User: This site on a transposase DDE domain mixes greasy helical surfaces with charged side chains, so a binder must cover the former without stranding the latter away from water. How do mutations in a 69-residue minibinder handle that?

Target: MAVQRHLRQYRTGRGHAPDPGPKPPSVREVTSWIMTHPEHLRDEDAGKLHRLRERDPELDRLTLHVRKFAVMMTARHGDRLEDWIAEVERDSFAPLAGFARNLRRDFDAVRNGLSLPHSSGAVEGTINRLKMLKRQMFGRATLDLLRKRVLLAR

Starting binder: MEEKVRKLKEELLEIFRNSGDDYEERMEEFLKENVKKAEEAGDYETAEEMSRYGVTFIFIIFIVDPILS

The two are predicted to dock like this:
């Protein structure tokens, strides 16, 4: 919700004007654009994402970190997980900082789960581990605080 | 090879976009089902790639959705 309001304001550029025509992309649309490899993103969607990133430095930084993580996993290089964590920490990127810190504490388990060949049973175990990390970092109270930081950093 | 992974990612994103609060469970079930199906067909290379990419995608969505929501 917070980012959707932020994106809507940013998209219109005239958030103070009473233009009922603004149709901001949804949070899930933007997330799906970020998750789509740039070579496979429709030209229309790529243009929309590009304009959002130009106007919102935090979205731009989020996109960079997320895409680097995805490339690392595509290359099957879980040994680069530490470098990704360090980059997020060096960037002082508040939306991911707590997550990166929690990931470092479970570093070996996550790295091994991401690097080794998997069976269908290993998929379930790895996802359960990632859910635990999400809860440790994004518990209800923690999630509410993170939302406020994103809103205030506009 | 890359086409299979791309289709997996697109289907996971469709589940994410079209689901309510149960998207985590639906994405997990889709991934487990498809990895198991590939294993049963003897396509262990596809099963390994699907599990790795799908877990990565679900993981990233778990991070990104709370931040953007």
């Amino acid at each position: 919700m917070a980012v959707q309001r932020h994106l809507r304001q940013y998209r219109t550029g005239r958030g103070h004007a009473p233009d009922p025509g603004p149709k901001p992309p949804s949070v899930r649309e933007v997330t799906s654009w970020i998750m789509t490899h740039p070579e496979h993103l429709r030209d229309e969607d790529a243009g929309k994402l590009h304009r959002l990133r130009e106007r919102d430095p935090e979205l731009d930084r989020l996109t960079l970190h997320v895409r680097k993580f995805a490339v690392m996993m595509t290359a099957r290089h879980g040994d680069r997980l530490e470098d990704w964590i360090a980059e997020v920490e060096r960037d002082s990127f508040a939306p991911l900082a707590g997550f990166a810190r929690n990931l470092r504490r479970d570093f070996d388990a996550v790295r091994n789960g991401l690097s080794l060949p998997h069976s269908s049973g290993a998929v379930e175990g790895t996802i359960n581990r990632l859910k635990m990390l999400k809860r440790q970092m994004f518990g209800r109270a923690t999630l509410d605080l993170l939302r406020k930081r994103v809103l205030l950093a506009r | 090879m890359e086409e299979k992974v791309r289709k997996l990612k697109e289907e996971l994103l469709e589940i994410f976009r079209n689901s309510g609060d149960d998207y985590e469970e639906r994405m997990e079930e889709f991934l487990k089902e498809n990895v198991k199906k590939a294993e049963e067909a003897g396509d262990y290379e596809t099963a390994e790639e699907m599990s790795r990419y799908g877990v990565t995608f679900i993981f990233i969505i778990f991070i990104v959705d709370p931040i953007l929501s």

Model: All the structures and binding effects here come from computation, not measurement. Each mutant is built on the best design so far and compared with it.

User: Would swapping the starting binder for the F16L, E24I, V64I, L68I mutant improve binding?

Model: No, a predicted setback. Originally, binder F16 lies against target R28 and T31, E24 pairs with target K134, and V64 and L68 flank target T31. The mutant cannot be placed reliably, so its contacts offer no explanation.

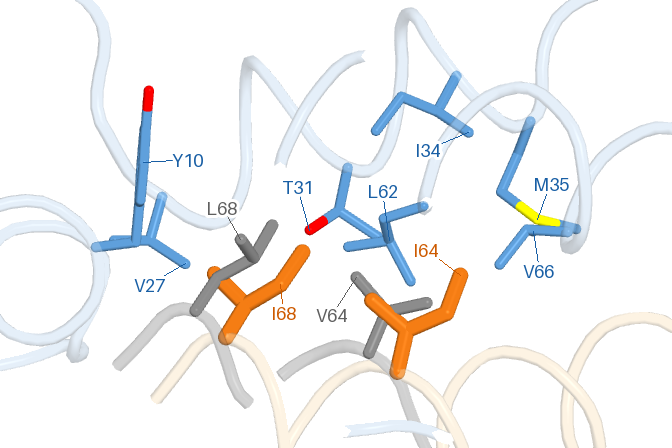
Binder L68I and V64I near target T31, L62 and V66, with old side chains gray, new ones orange and target residues blue. The close-ups each come from a single predicted structure, whose polar contacts are dashed; some don't hold up in repeat predictions, and the text doesn't count them.

User: What do L13I and K32D do to affinity?

Model: They leave predicted affinity about the same. Binder positions 13 and 32 loosen their contacts with target S32 and E124, respectively, apparently at little cost.

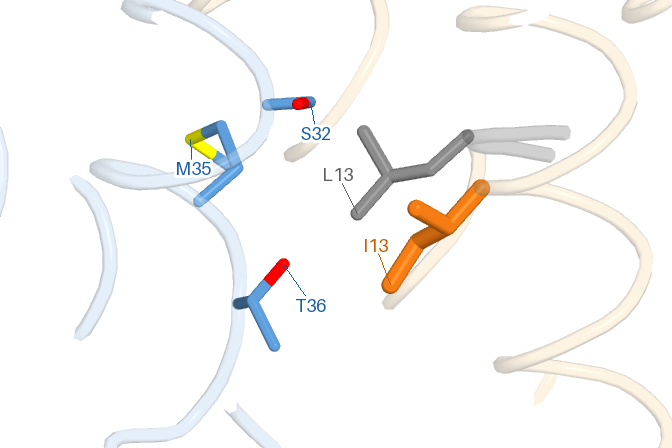
L13I beside target S32, M35 and T36.

User: Is the F62M, D65V mutant worth synthesizing for tighter binding?

Model: Yes, the prediction suggests so. In the binder's third helix, F62 meets only target K134, whereas flexible methionine also reaches L130 and K131. Position 65 trades an acid without steady contacts for a valine grazing target V27 and T31. Binder K32 also gains a salt bridge to target E124. Either mutation could be responsible, and both carry forward.

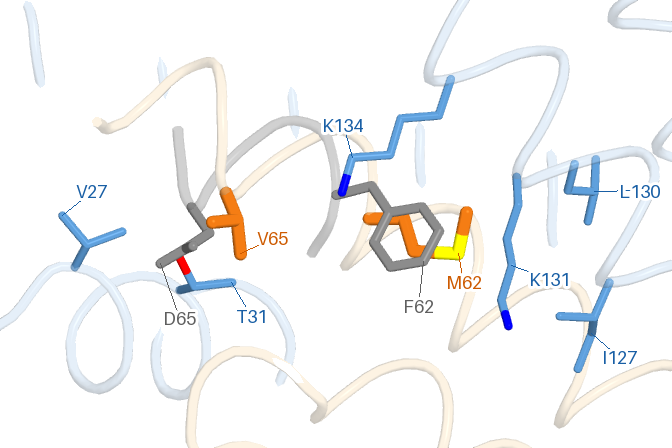
F62M and D65V with target V27, T31, L130, K131 and K134.

User: Are E24V and I67W likely to strengthen binding?

Model: No, they are predicted to weaken it. Valine touches target K131 but gives up the salt bridge to K134. Tryptophan reaches target P95 and F138 but loses isoleucine's contact with L96. Lost charge pairing or awkward bulk could explain it.

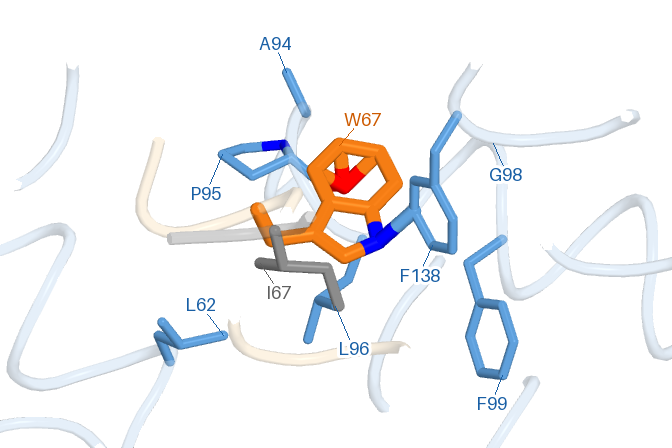
I67W among target L62, P95, L96 and F138.

User: Would S19N, L31Y, R52K and L68K improve on the best design so far?

Model: No, a large predicted setback, with no dependable binding arrangement. Binder L68 had nestled against target V27, T31 and L62, where a charge is plausibly costly. But the other mutations also alter residues touching target R28, V123 and R76.

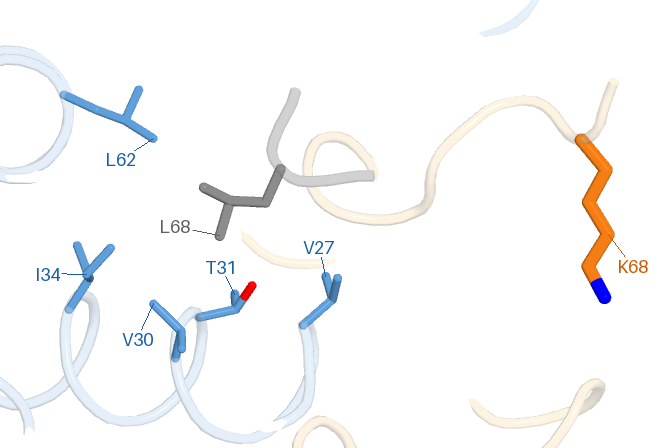
L68K, laid onto the earlier design's pose, near target V27, T31 and L62.

User: How do R17H, E28R, K32T and I63T affect affinity?

Model: They reduce it in the prediction. Binder R28 pairs with target E124, but the earlier bridges from positions 28 and 32 disappear. Histidine leaves target S32, and polar T63 only skims target F99 and F138, which isoleucine covered. No single cause is isolated.

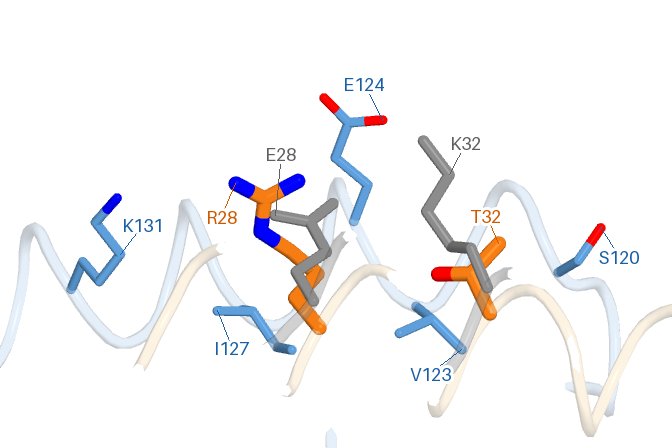
E28R and K32T near target E124, I127 and K131.

User: Is F16W worth making?

Model: No, it is predicted to bind worse. Tryptophan keeps phenylalanine's contacts and adds a hydrogen bond to the backbone of target R28, but binder G20 and Y23 lose that arginine. The larger ring may disrupt its neighbors' fit.

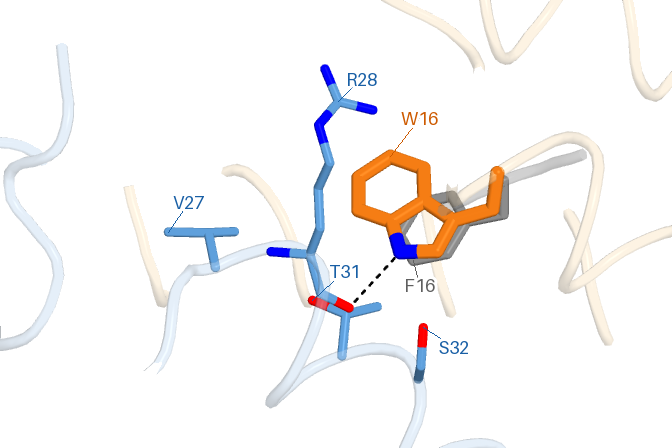
F16W beside target R28 and T31.

User: Should F16D, L31Y, K32E and I67T strengthen binding?

Model: No, they are expected to weaken it greatly, and no reliable complex emerges. Binder F16 and I67 had supplied nonpolar contact, the latter to target L62 and L96, while K32 paired with target E124. More polar replacements and a reversed charge are plausible culprits.

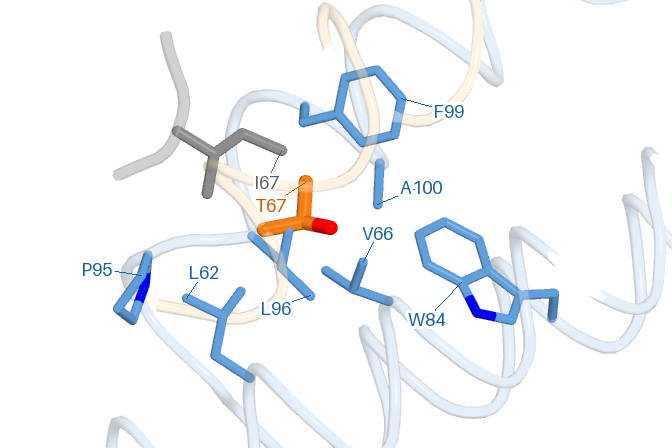
I67T, laid onto the earlier design's pose, near target L62, P95 and L96.

User: Would switching to F59V with I63V be an improvement?

Model: No, a lateral change by prediction. Binder V59 keeps target L130 and trades L114 for F99, while V63 retains F99 and F138. The binder shifts, perhaps accommodating the smaller side chains.

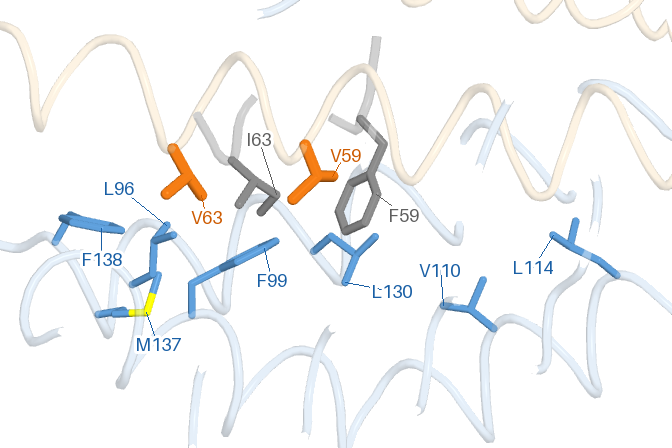
F59V and I63V with target F99, L114, L130 and F138.

User: What does F59L do to affinity?

Model: It leaves computed affinity essentially unchanged. Leucine retains target L130 and loses L114, suggesting that phenylalanine's extra reach contributes little.

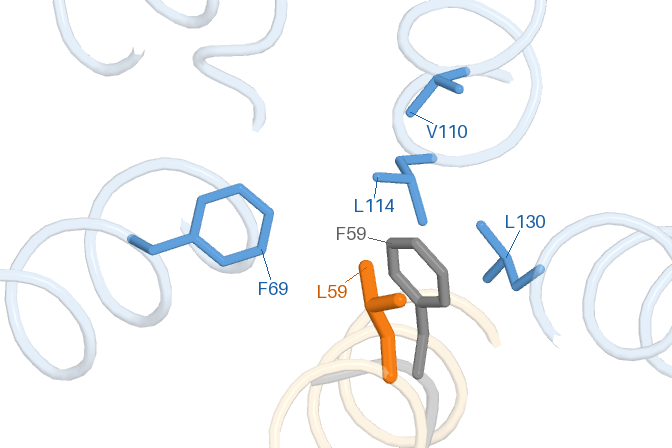
F59L near target L114 and L130.

User: Is F16L alone worth synthesizing?

Model: Yes, it is predicted to bind better. In the binder's first helix, leucine preserves the contacts with target R28 and T31 and adds S32. A compact nonpolar group seems to fit better than a ring. F16L carries forward, and the first mutant's setback probably involved its other mutations.

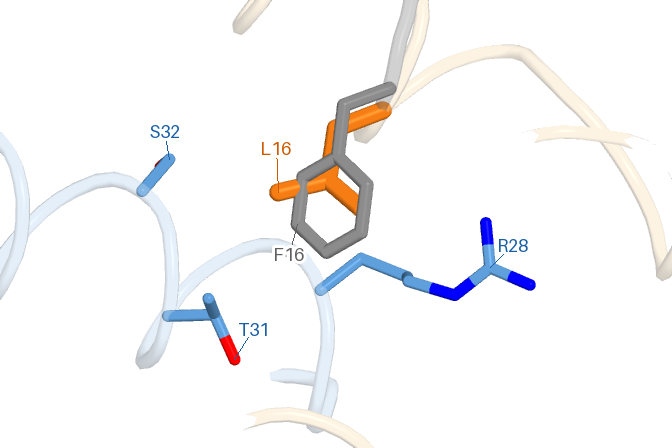
F16L beside target R28, T31 and S32.

User: Are R17K and T56S likely to tighten binding?

Model: No, they are predicted to be neutral. These conservative replacements keep their respective contacts with target S32 and M73. New contacts around target H118 bring no evident benefit.

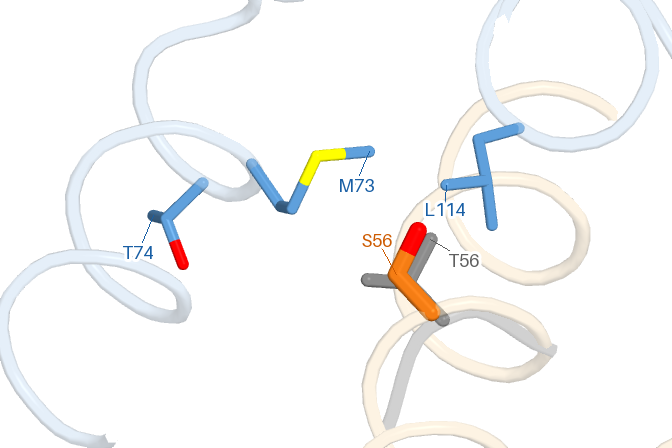
T56S near target M73, T74 and L114.

User: Would T56D with V65E beat the best design so far?

Model: No, a predicted setback, despite new salt bridges from binder D56 to target R76 and from E65 to target R28. Aspartate still adjoins target M73, and glutamate loses valine's contact with target T31. Stripping water from these acids may cost more than pairing repays.

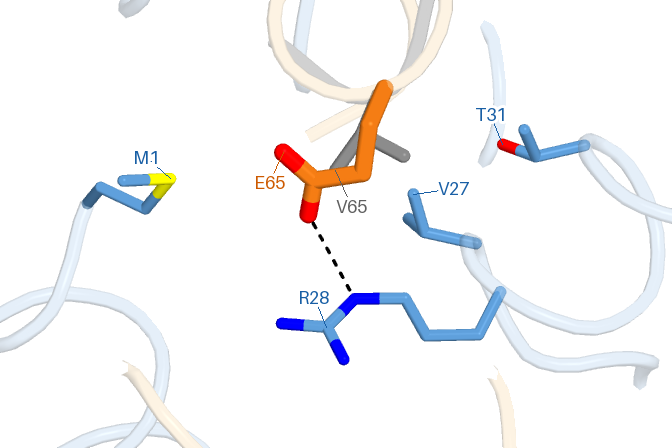
V65E near target V27, R28 and T31.

User: What happens to affinity with R52Q and L68Q?

Model: It falls sharply in the prediction. Binder Q52 replaces a like-charge approach to target R76 with a hydrogen bond, but loses the bond to target T74's backbone. Binder Q68 hydrogen-bonds to target T31 but leaves L62. Lost hydrophobic burial is a plausible cause, though the mutations are not separated.

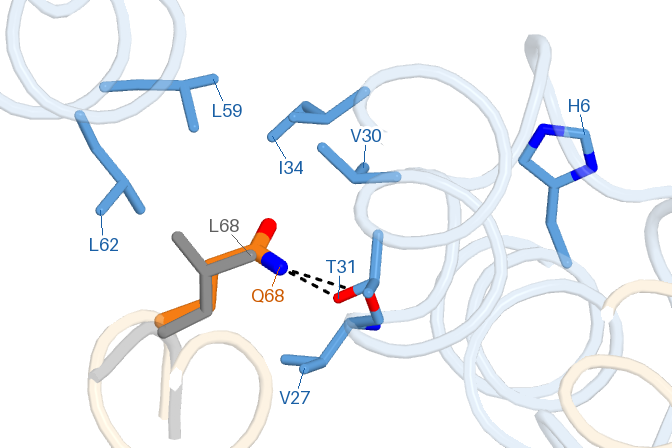
L68Q among target V27, V30, T31 and L62.

User: Is the L13A, L16H mutant worth making?

Model: No, its modelled binding is much weaker. Both positions lose target S32, as does binder R17, and binder Y23 leaves target R28. A stub and a polar ring presumably cover this helix less well than the leucines.

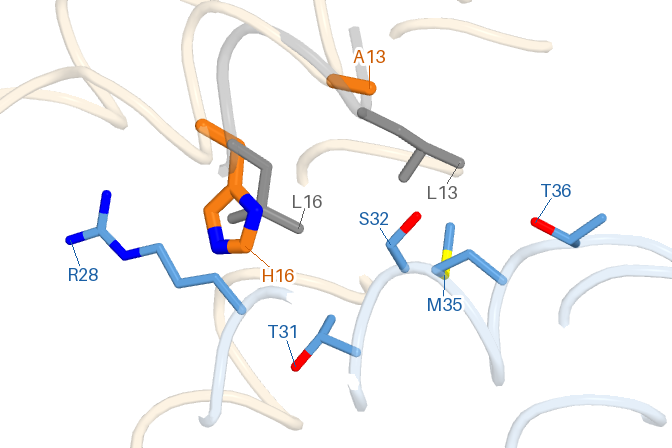
L13A and L16H near target R28, T31 and S32.

User: Are E28A, Y53L, V55I and F59W likely to strengthen binding?

Model: Yes, they are predicted to, and all four carry forward. Binder F59 touched only target L130 in the preceding design. Tryptophan extends to F69, F99, V110, L114 and M137, and hydrogen-bonds to L130's backbone. Binder I55 trades target V123 for H118, L53 keeps target T74, and A28 keeps target I127 while surrendering the K131 salt bridge. Filling the hydrophobic pocket is an appealing explanation, but tryptophan is never tried alone.

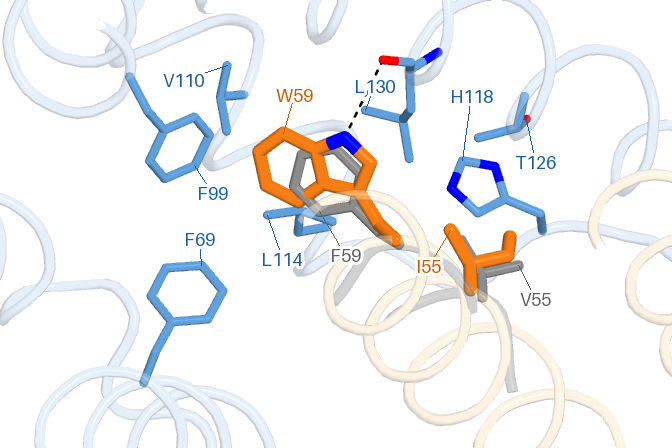
F59W and V55I with target F69, F99, L114, H118 and L130.

User: Would swapping in Y23Q and K32N improve things?

Model: No, a large predicted setback. Binder Q23 hydrogen-bonds to target R28 where tyrosine rested against it, and binder L16 loses its backbone bond there. Binder N32 cannot keep the salt bridge to target E124. K32D was tolerated before that bridge appeared, so lysine's importance remains uncertain.

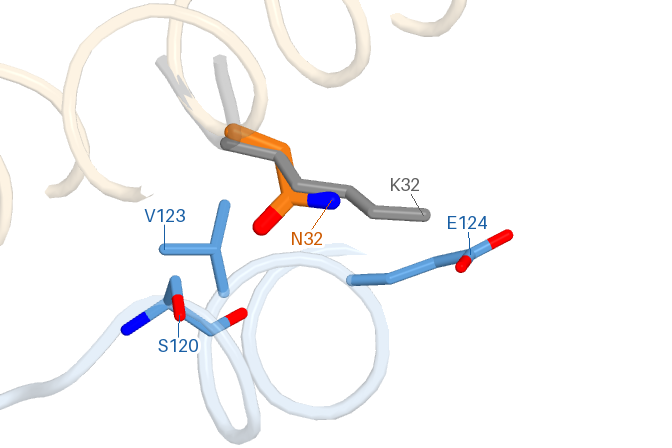
K32N near target S120, V123 and E124.

User: Which design is best overall, and what does this target want?

Model: The best carries F16L, E28A, Y53L, V55I, F59W, F62M and D65V. It is predicted to bind far better than the start, with a confidently modelled interface.

Final binder: MEEKVRKLKEELLEILRNSGDDYEERMAEFLKENVKKAEEAGDYETAEEMSRLGITFIWIIMIVVPILS

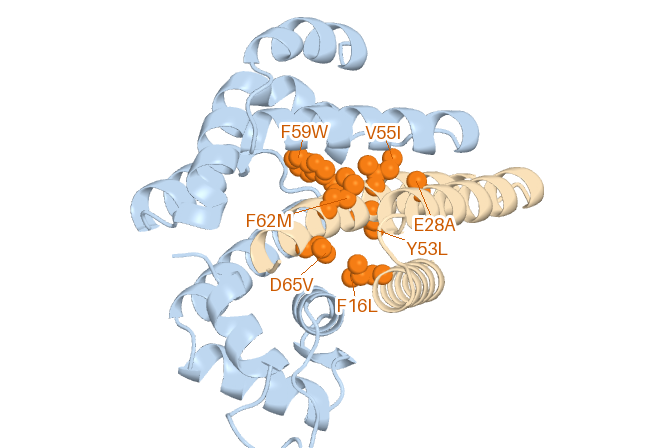
The final complex, with the target pale blue, the binder pale orange and mutated side chains as orange spheres.

The predictions favor a nonpolar face on the binder's third helix: W59 in the pocket around target F99 and L130, M62 along target K131 and K134, I63 and I67 by target F138, V65 by target T31, and L68 against target V27 and L62. Position 59 also tolerates smaller nonpolar residues.

Around target R28 and S32, they favor leucine at binder 16, the only improvement isolated, with L13 and Y23 retained. Binder E24 and K32 supply complementary charges for target K134 and E124.

They disfavor tryptophan at binder 16 and, more tentatively because those mutations came in groups, bulk at 67 or polar side chains at 16, 63, 65, 67 and 68. New hydrogen bonds or salt bridges alone do not ensure tighter predicted binding.